# Mutating a nanobody against a bacterial plasmid stabilization protein

The target, a bacterial plasmid stabilization protein: MAYQIEITPTALEALKAPTDRRTRNMIIRRIDALDKEPEKQGKPLRGWLAGFMSIRAAGQRYRVVFRIETDKKLVSVYMVGIRKEGSRRDVYALAARLVQRGLL

The starting nanobody, numbered sequentially along its chain: QVQLQESGGGLVQAGGSLRLSCAASGSIESIIAMGWYRQAPGKEREFVAGIIGPNIKLYADSVKGRFTISRDNAKNTVYLQMNSLKPEDTAVYYCAVVGEGSDPLLNLLKGRPSYWGQGTQVTVSS

Predicted starting complex, target first:
């Protein structure tokens, strides 16, 4: 049975940011593929993001941060953004700050 | 050409439930996203919930946890299950679809669908 996929308001705002419709659609298609065996597709995150997973999207630059609720057959997408290691605008840095503030 | 037929609206007391349906017919193979909007008296029409492709569901903050969108592909029908209704949910609810060759996420969120339904009234009394 396939997983249902929900995109949280925070992730929705992030998905509006790419100006290129092709990039946005590539990310959406990658998210749509999480309906089958999402636990095997991504990597678990650590630290402040423990309990979240991530996948690559739109080539190597984008990451999708999500959580799996196996009991509900639900994937929730919490953040989408560019991987910029060391930057304040890095997707994992942004997601971690939101978790620290209780906004994820 | 796509025709949308909404049903399931009505009067319900606060805390109650309603299920809206929207059946699509016509050139339905071009539909890639479907959604629900609502418009209360004196307010702008606002996004409520949507489905993109087969699996992706979107909800406005005001309804998340209370409303559930679903799709019956065999009937080309989208549903909105509305639980724990509040007087603030009183509005005309509109079904809408987004066609091929578009930006389905932005078109849904910005209220730019390809086709609109005629709307169904939902009234939640205290």
């Amino acid at each position: 049975m396939a997983y249902q996929i929900e995109i949280t308001p925070t992730a929705l705002e992030a998905l509006k940011a790419p100006t290129d419709r092709r990039t946005r659609n590539m990310i959406i298609r990658r998210i749509d593929a999480l309906d089958k065996e999402p636990e095997k597709q991504g990597k678990p995150l650590r630290g402040w993001l423990a309990g979240f997973m991530s996948i690559r999207a739109a080539g190597q630059r984008y990451r999708v941060v999500f959580r799996i609720e196996t009991d509900k057959k639900l994937v929730s997408v919490y953040m989408v953004g560019i991987r910029k290691e060391g930057s304040r605008r890095d997707v994992y840095a942004l997601a971690a700050r939101l978790v620290q503030r209780g906004l994820l | 050409q796509v025709q949308l037929q909404e049903s399931g609206g009505g009067l319900v007391q606060a805390g109650g439930s309603l299920r809206l349906s929207c059946a699509a017919s016509g050139s339905i193979e071009s539909i890639i996203a479907m959604g629900w909007y609502r418009q209360a008296p004196g307010k702008e029409r606002e996004f409520v919930a949507g489905i993109i492709g087969p699996n992706i569901k979107l909800y406005a903050d005001s309804v998340k946890g209370r409303f559930t969108i679903s799709r019956d592909n065999a009937k080309n029908t989208v549903y909105l299950q509305m639980n724990s209704l509040k007087p603030e949910d009183t509005a005309v609810y509109y079904c809408a679809v987004v066609g091929e060759g578009s930006d389905p996420l932005l078109n849904l969120l910005k209220g730019r669908p390809s086709y609109w339904g005629q709307g169904t009234q939902v009234t939640v009394s205290s």

None of these binders has been made or assayed, so every structure and binding effect is a prediction.

## 1. N55L/I56W

We begin in the binder's CDR2. N55 hydrogen-bonds to the target's D32 and D35, while I56 sits among target residues I5, I7, I28, I31 and D32. With both mutated, the modelled interface deteriorates sharply, and no reliable binding mode emerges. Tryptophan may be too large for that space, though we cannot separate the two mutations.

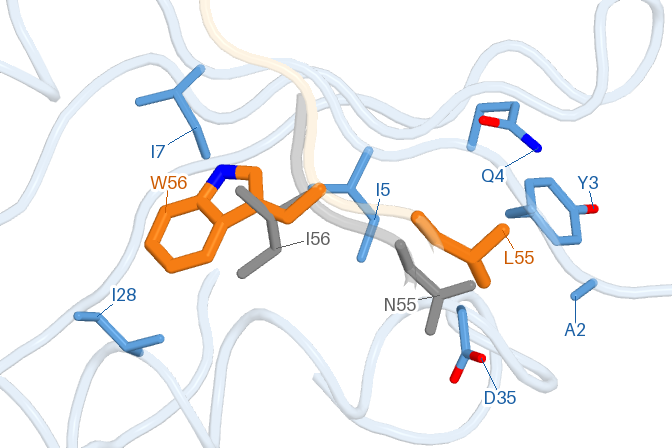
N55L/I56W near target I5, I7, I28 and D35, with old side chains gray, new ones orange and target residues blue. Only one of the repeated predictions is pictured each time, with dashes for its possible hydrogen bonds; the description keeps to bonds found in a majority of the models.

## 2. I56V

Now we shorten that same isoleucine by one carbon, and the modelled interface improves. V56 still touches the target's I7, I31 and D32. Meanwhile, the binder's I52 reaches target I28, and its N55 makes further contact with D32. Perhaps the smaller side chain lets the loop settle closer. This mutant becomes the reference, the design we build on and compare against.

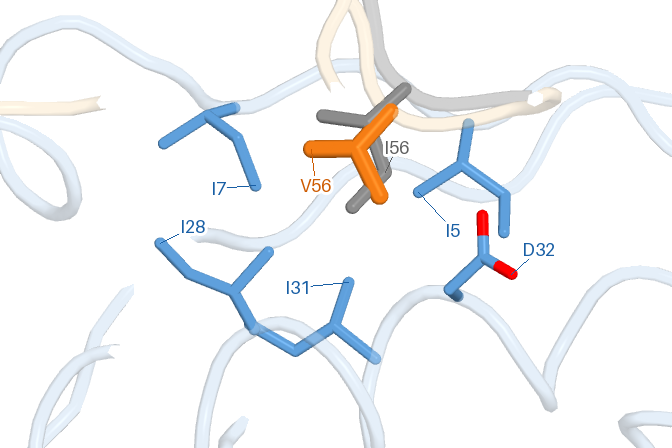
I56V among target I5, I7, I28, I31 and D32.

## 3. V56Y

What about tyrosine in place of the valine that touches target I7, I31 and D32? The modelled interface deteriorates badly, and the binder cannot be placed with any certainty. Since this is a lone mutation, we can blame it, and the likely reason is lack of room for an aromatic ring. We keep valine.

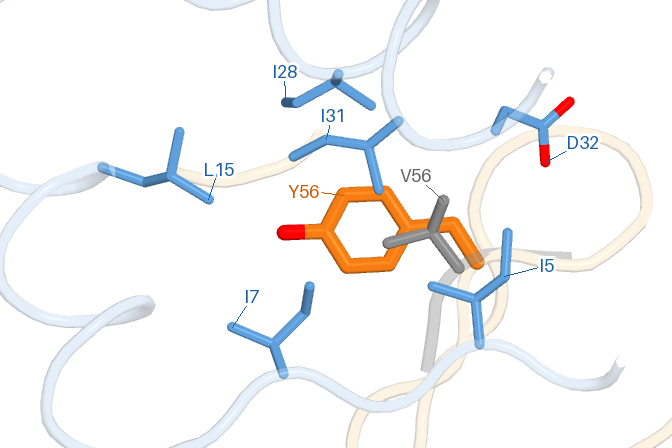
V56Y beside target I5, I7, L15, I28, I31 and D32.

## 4. N55F/K57M/S102D/L106E

In CDR2, N55 bonds to target D32 and D35, and K57 to Q4. In CDR3, S102 grazes target R21 and N25, while L106 rests against K16 and R24.

The modelled interface deteriorates greatly, so the reference stays. F55 and M57 make backbone bonds to the target's strand, and D102 even forms a salt bridge with R21. But the side-chain hydrogen bonds at 55 and 57 vanish, and E106 holds no lasting contact. Leucine probably suits the hydrocarbon stems of K16 and R24 better, though any of these mutations could contribute.

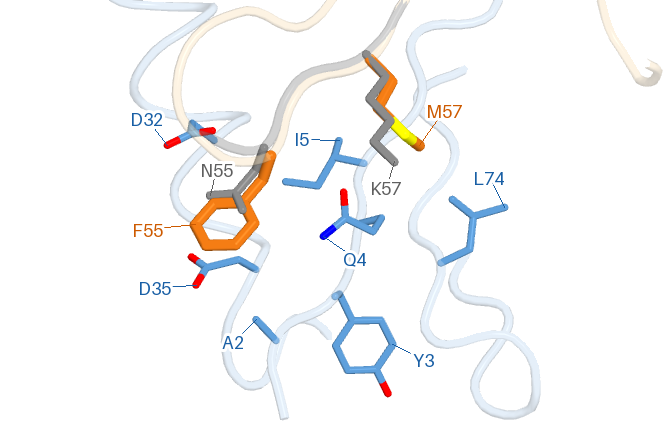
N55F/K57M near target Q4, I5, D32 and D35.

## 5. V56K/L109I

We return to V56, against target I7, I31 and D32, and add CDR3's L109, which touches target L12 and K16. The result is a severe deterioration of the modelled interface, with no dependable arrangement of the two proteins. A charge among isoleucines is the more likely culprit, but L109I is never tried alone. Neither mutation is kept.

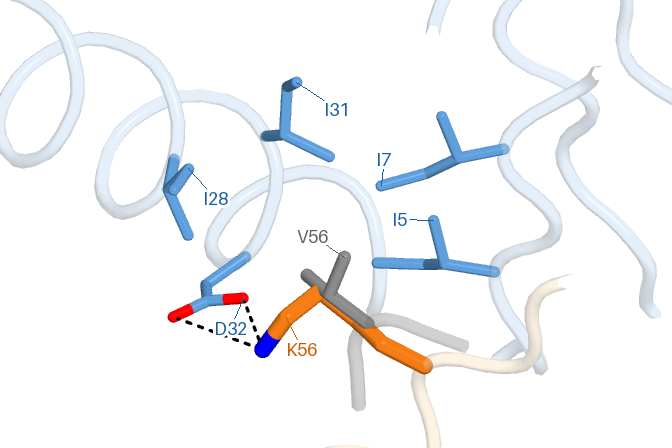
V56K with target I5, I7, I28, I31 and D32.

## 6. G101S

The binder's G101 uses its backbone to hydrogen-bond with target R21. With serine there, the modelled interface is essentially unchanged. S101 has no persistent contact with the target, which suggests that the bond contributes little. The reference keeps glycine.

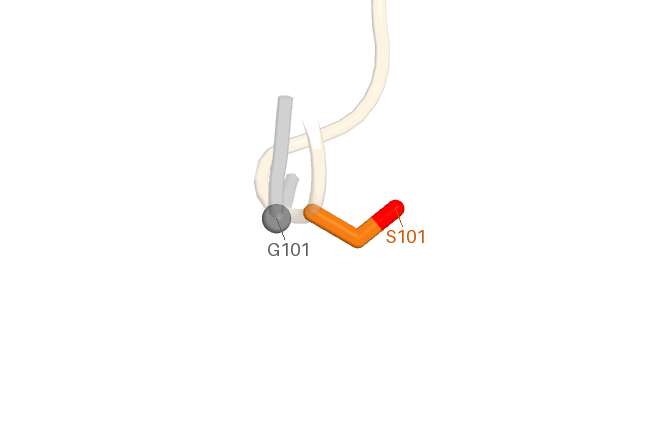
G101S, with no target residue near enough to draw.

## 7. P54R/K57T

Back in CDR2, P54 leans on target D32. K57 bonds to Q4, touches E6, and pairs its backbone with I5 and I7 of the target's strand. Here the modelled interface improves, giving us a new reference.

R54 forms a salt bridge with target D35 and a backbone bond to D32. T57 preserves the strand pairing and adds a hydrogen bond to the backbone of I5, although the binder's N55 loses some contacts. A positive charge suits the two aspartates, and threonine favors strands, so either mutation could be helping.

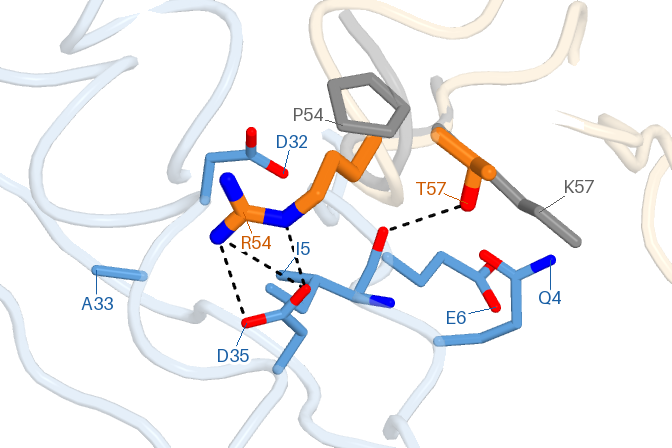
P54R/K57T near target Q4, I5, E6, D32 and D35.

## 8. R54V/N55G

Both R54 and N55 engage target D35, through a salt bridge and a hydrogen bond respectively. When we replace them, the modelled interface deteriorates. V54 and G55 retain their backbone bonds, but neither reaches D35. The binder also loses T57's bond to target I7 and framework K64's salt bridge to E6. Leaving D35 unattended is a plausible cause, as is glycine's flexibility. The reference stands.

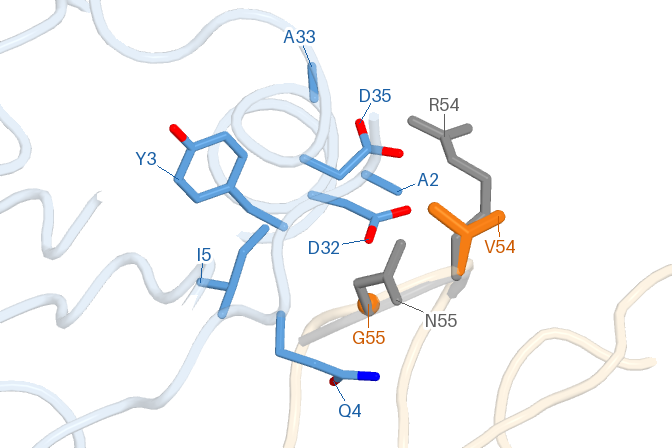
R54V/N55G beside target I5, D32, A33 and D35.

## 9. N55A/G99L/S102R/P104L

N55, with its hydrogen bond to target D35, now changes along with three CDR3 residues. G99 has no regular contact, S102 bonds through its backbone to target N25, and P104 only brushes N25.

The modelled interface improves, and all four mutations enter the reference. A55 keeps its backbone bonds and nestles against target I5 and D35. L104 rests on N25 and makes a backbone bond to it, possibly because leucine has the amide hydrogen that proline lacks. R102 bonds as serine did, and L99 stays clear of the target. These gains may offset the binder's lost contacts with E6 and T57's lost bond to I7, but we cannot credit any single mutation.

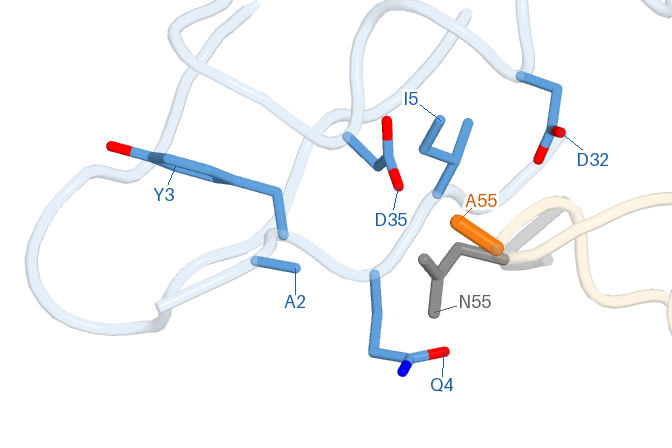
N55A with target Y3, Q4, I5, D32 and D35.

## 10. L58Y/L106E

Next come two binder leucines: L58 lies against target I7, and L106 against K16 and R24. Replacing them brings a large deterioration in the modelled interface, and we keep both. Y58 touches target L12 instead of I7, while E106 again fails to hold a contact. Notice that positive charges nearby do not guarantee glutamate a salt bridge. Lost hydrophobic packing at either position could explain the result.

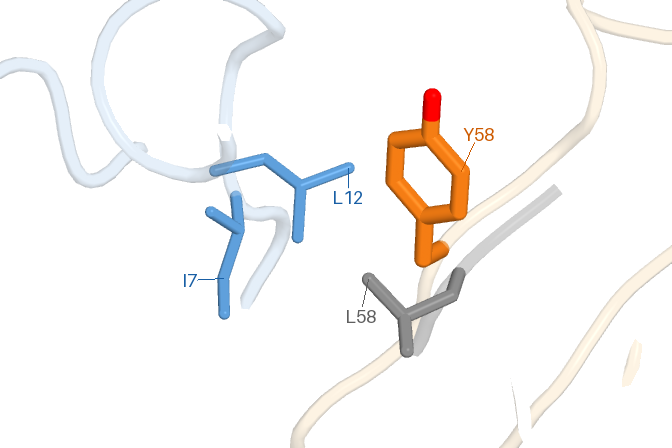
L58Y near target I7 and L12.

## 11. G53L/R54S/L104H/L105Q

In CDR2, G53 skims target D32, and R54 pairs with D35. In CDR3, L104 sits on target N25, and L105 fits among L12, L15, R24 and I28.

The modelled interface deteriorates heavily, leaving the reference in place. L53 finds target I28, R29 and D32, and H104 bonds to R24. However, S54 gives up the salt bridge, and Q105 makes only glancing contact with N25 and I28. Putting a polar amide at the hydrophobic position 105 looks costly, though this mutant does not isolate it.

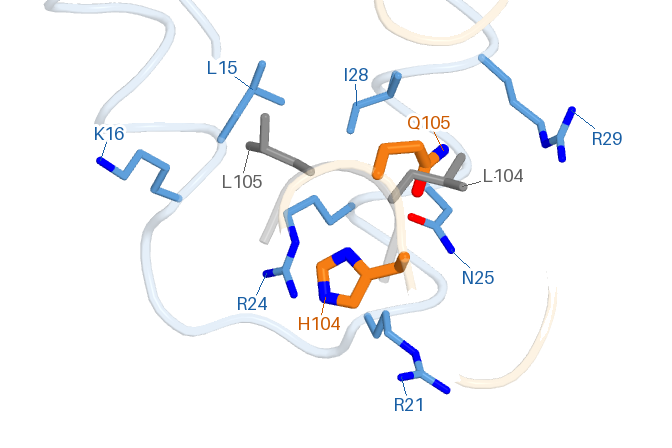
L104H/L105Q among target L15, R21, R24, N25 and I28.

## 12. I52T/G53D/A55T/L106K

The binder's I52 touches target I28, G53 is just within reach of D32, A55 lies against I5 and D35, and L106 covers K16 and R24. With these four changed, the modelled interface deteriorates markedly, and nothing is carried forward.

T52 trades I28 for a hydrogen bond to D32, and T55 bonds to the backbone of target Y3 but stops pairing its own backbone with I5. D53 forms a salt bridge with R29 yet sits near the negative D32, while K106 sits near the positive R24. Repulsion and lost packing probably outweigh the new bonds.

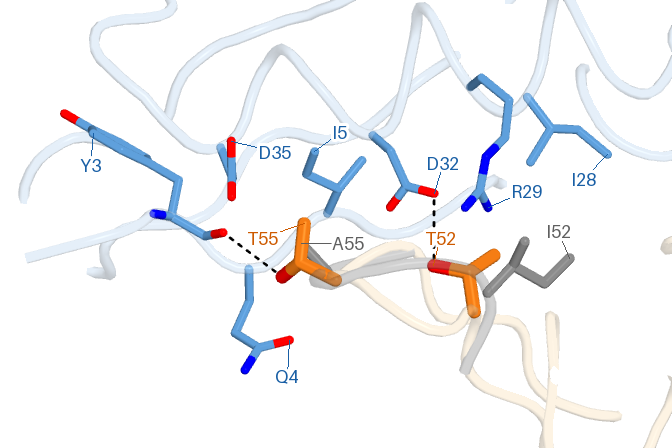
I52T/A55T near target Y3, I5, I28, R29, D32 and D35.

## 13. R102G

The binder's R102 contacts target N25 through its backbone. Remove the side chain entirely, and the modelled interface holds about level. G102 makes the same bond, so the arginine side chain appears dispensable. With nothing gained, the reference stays.

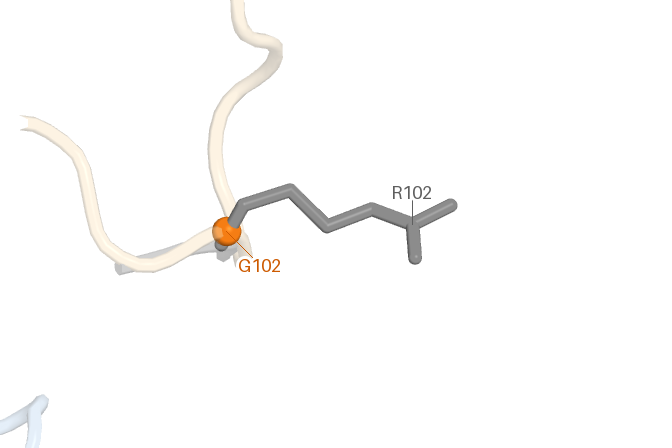
R102G, with no target residue in drawing range.

## 14. I52K/L106Y

Again we take I52, on target I28, and L106, on K16 and R24. The modelled interface deteriorates drastically, and no trustworthy complex is predicted. Lysine is a poor match for an isoleucine, and tyrosine may be too bulky at 106, but without contacts to inspect these remain guesses. We discard both.

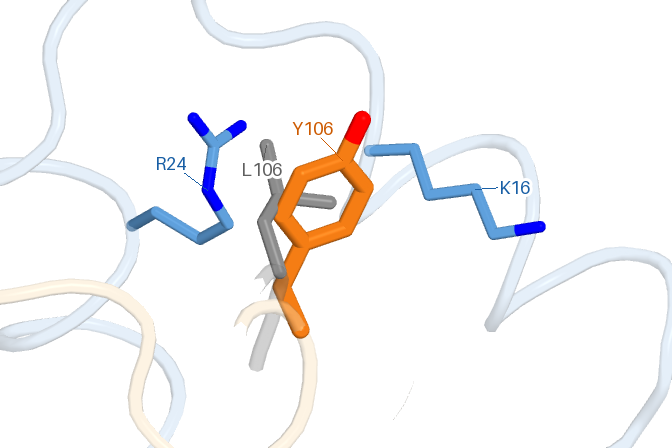
L106Y beside target K16 and R24, with the mutant superimposed on the reference's pose.

## 15. R54K

The binder's R54 forms its salt bridge with target D35, but also lies near the positive K36. Lysine leaves the modelled interface much as it was. K54 pairs with both D32 and D35 and no longer crowds K36, yet this brings no clear benefit. Either positive residue seems to serve, and we retain arginine.

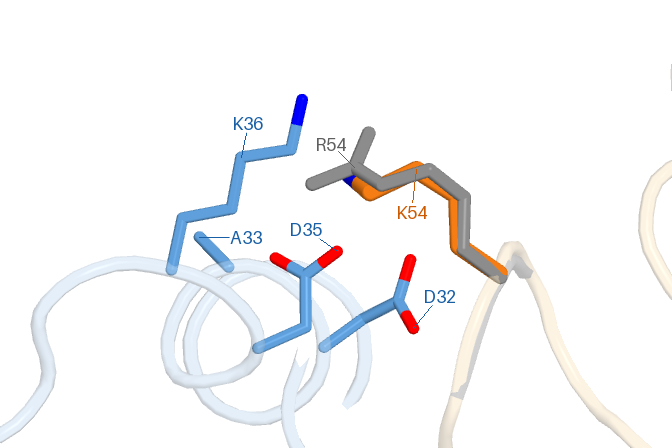
R54K with target D32, A33, D35 and K36.

## 16. A55S

Here we add a hydroxyl to A55, which touches target I5 and D35. There is no appreciable change in the modelled interface. S55 keeps alanine's contacts and adds hydrogen bonds to D35 and the backbone of Y3. These may merely replace bonds to water, and alanine remains in the reference.

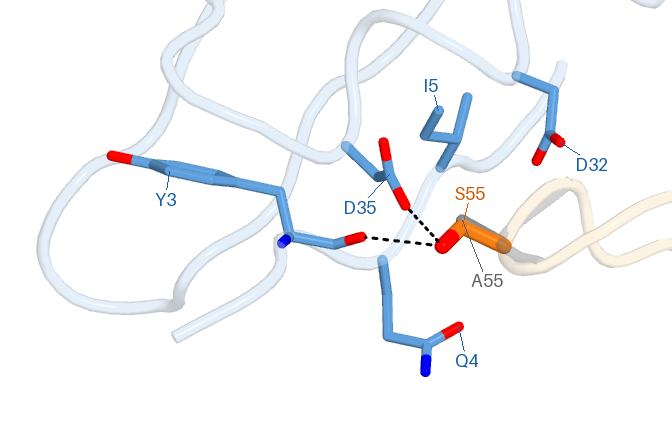
A55S beside target Y3, Q4, I5, D32 and D35.

## 17. R102L/L104M

R102 and L104 both make backbone bonds to target N25, and L104 also rests against it. After the swap, the modelled interface is neither clearly better nor worse. Both bonds survive, and M104 extends to target I28 and R29. That extra reach earns no evident advantage, so the reference stands.

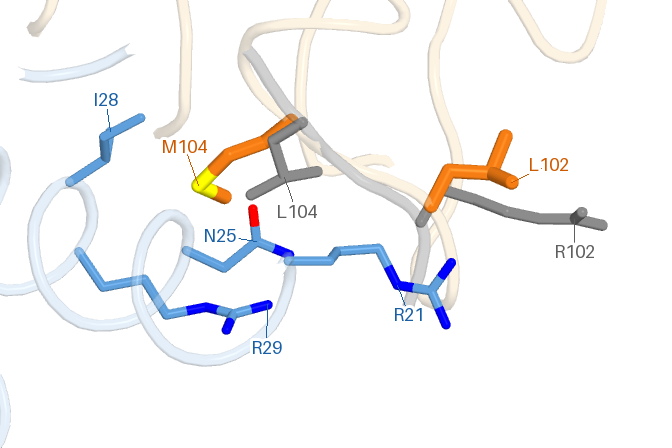
R102L/L104M near target R21, N25, I28 and R29.

## What this target wants from a binder

The best design overall is mutant 9, which carries P54R/N55A/I56V/K57T/G99L/S102R/P104L. Its interface is confidently predicted, and is modelled as far better than that of the starting nanobody.

Its sequence: QVQLQESGGGLVQAGGSLRLSCAASGSIESIIAMGWYRQAPGKEREFVAGIIGRAVTLYADSVKGRFTISRDNAKNTVYLQMNSLKPEDTAVYYCAVVLEGRDLLLNLLKGRPSYWGQGTQVTVSS

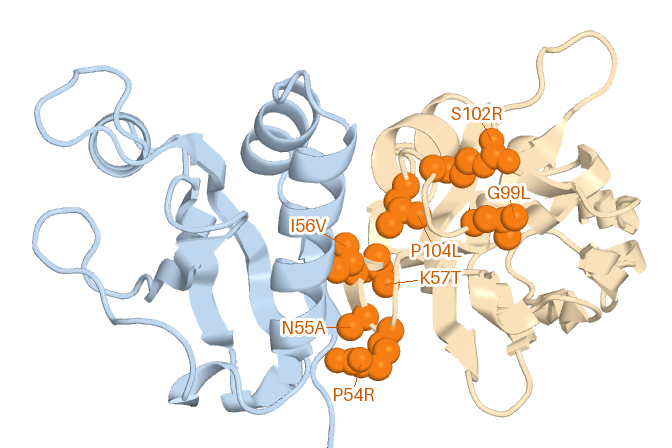
The final complex, with the target pale blue, the binder pale orange and the mutated side chains as orange spheres.

The predictions favor a CDR2 that pairs its backbone with the target's strand at I5, using binder positions 55 and 57. The clearest preference is at 56, where a compact hydrophobic side chain fits among target I5, I7, I31 and D32: valine beats isoleucine, and tyrosine fares far worse. Arginine or lysine at 54 complements target D35, alanine or serine suits 55, and threonine works at 57. I52 and L58 supply hydrophobic contact with target I28 and I7.

In CDR3, the predictions favor keeping L105 against target L12, L15, R24 and I28, and L106 against K16 and R24. Between them and the tolerant position 102, D103, which is never varied, forms a salt bridge with R24, and leucine or methionine at 104 lies against N25.

Avoid bulk or charge at 56, and be wary of replacing the aliphatic residues at 52, 58, 105 and 106. Every mutant that does so has a much worse modelled interface, though each also carries other changes. In these predictions, new hydrogen bonds and salt bridges do not rescue a design that gives up that hydrophobic packing.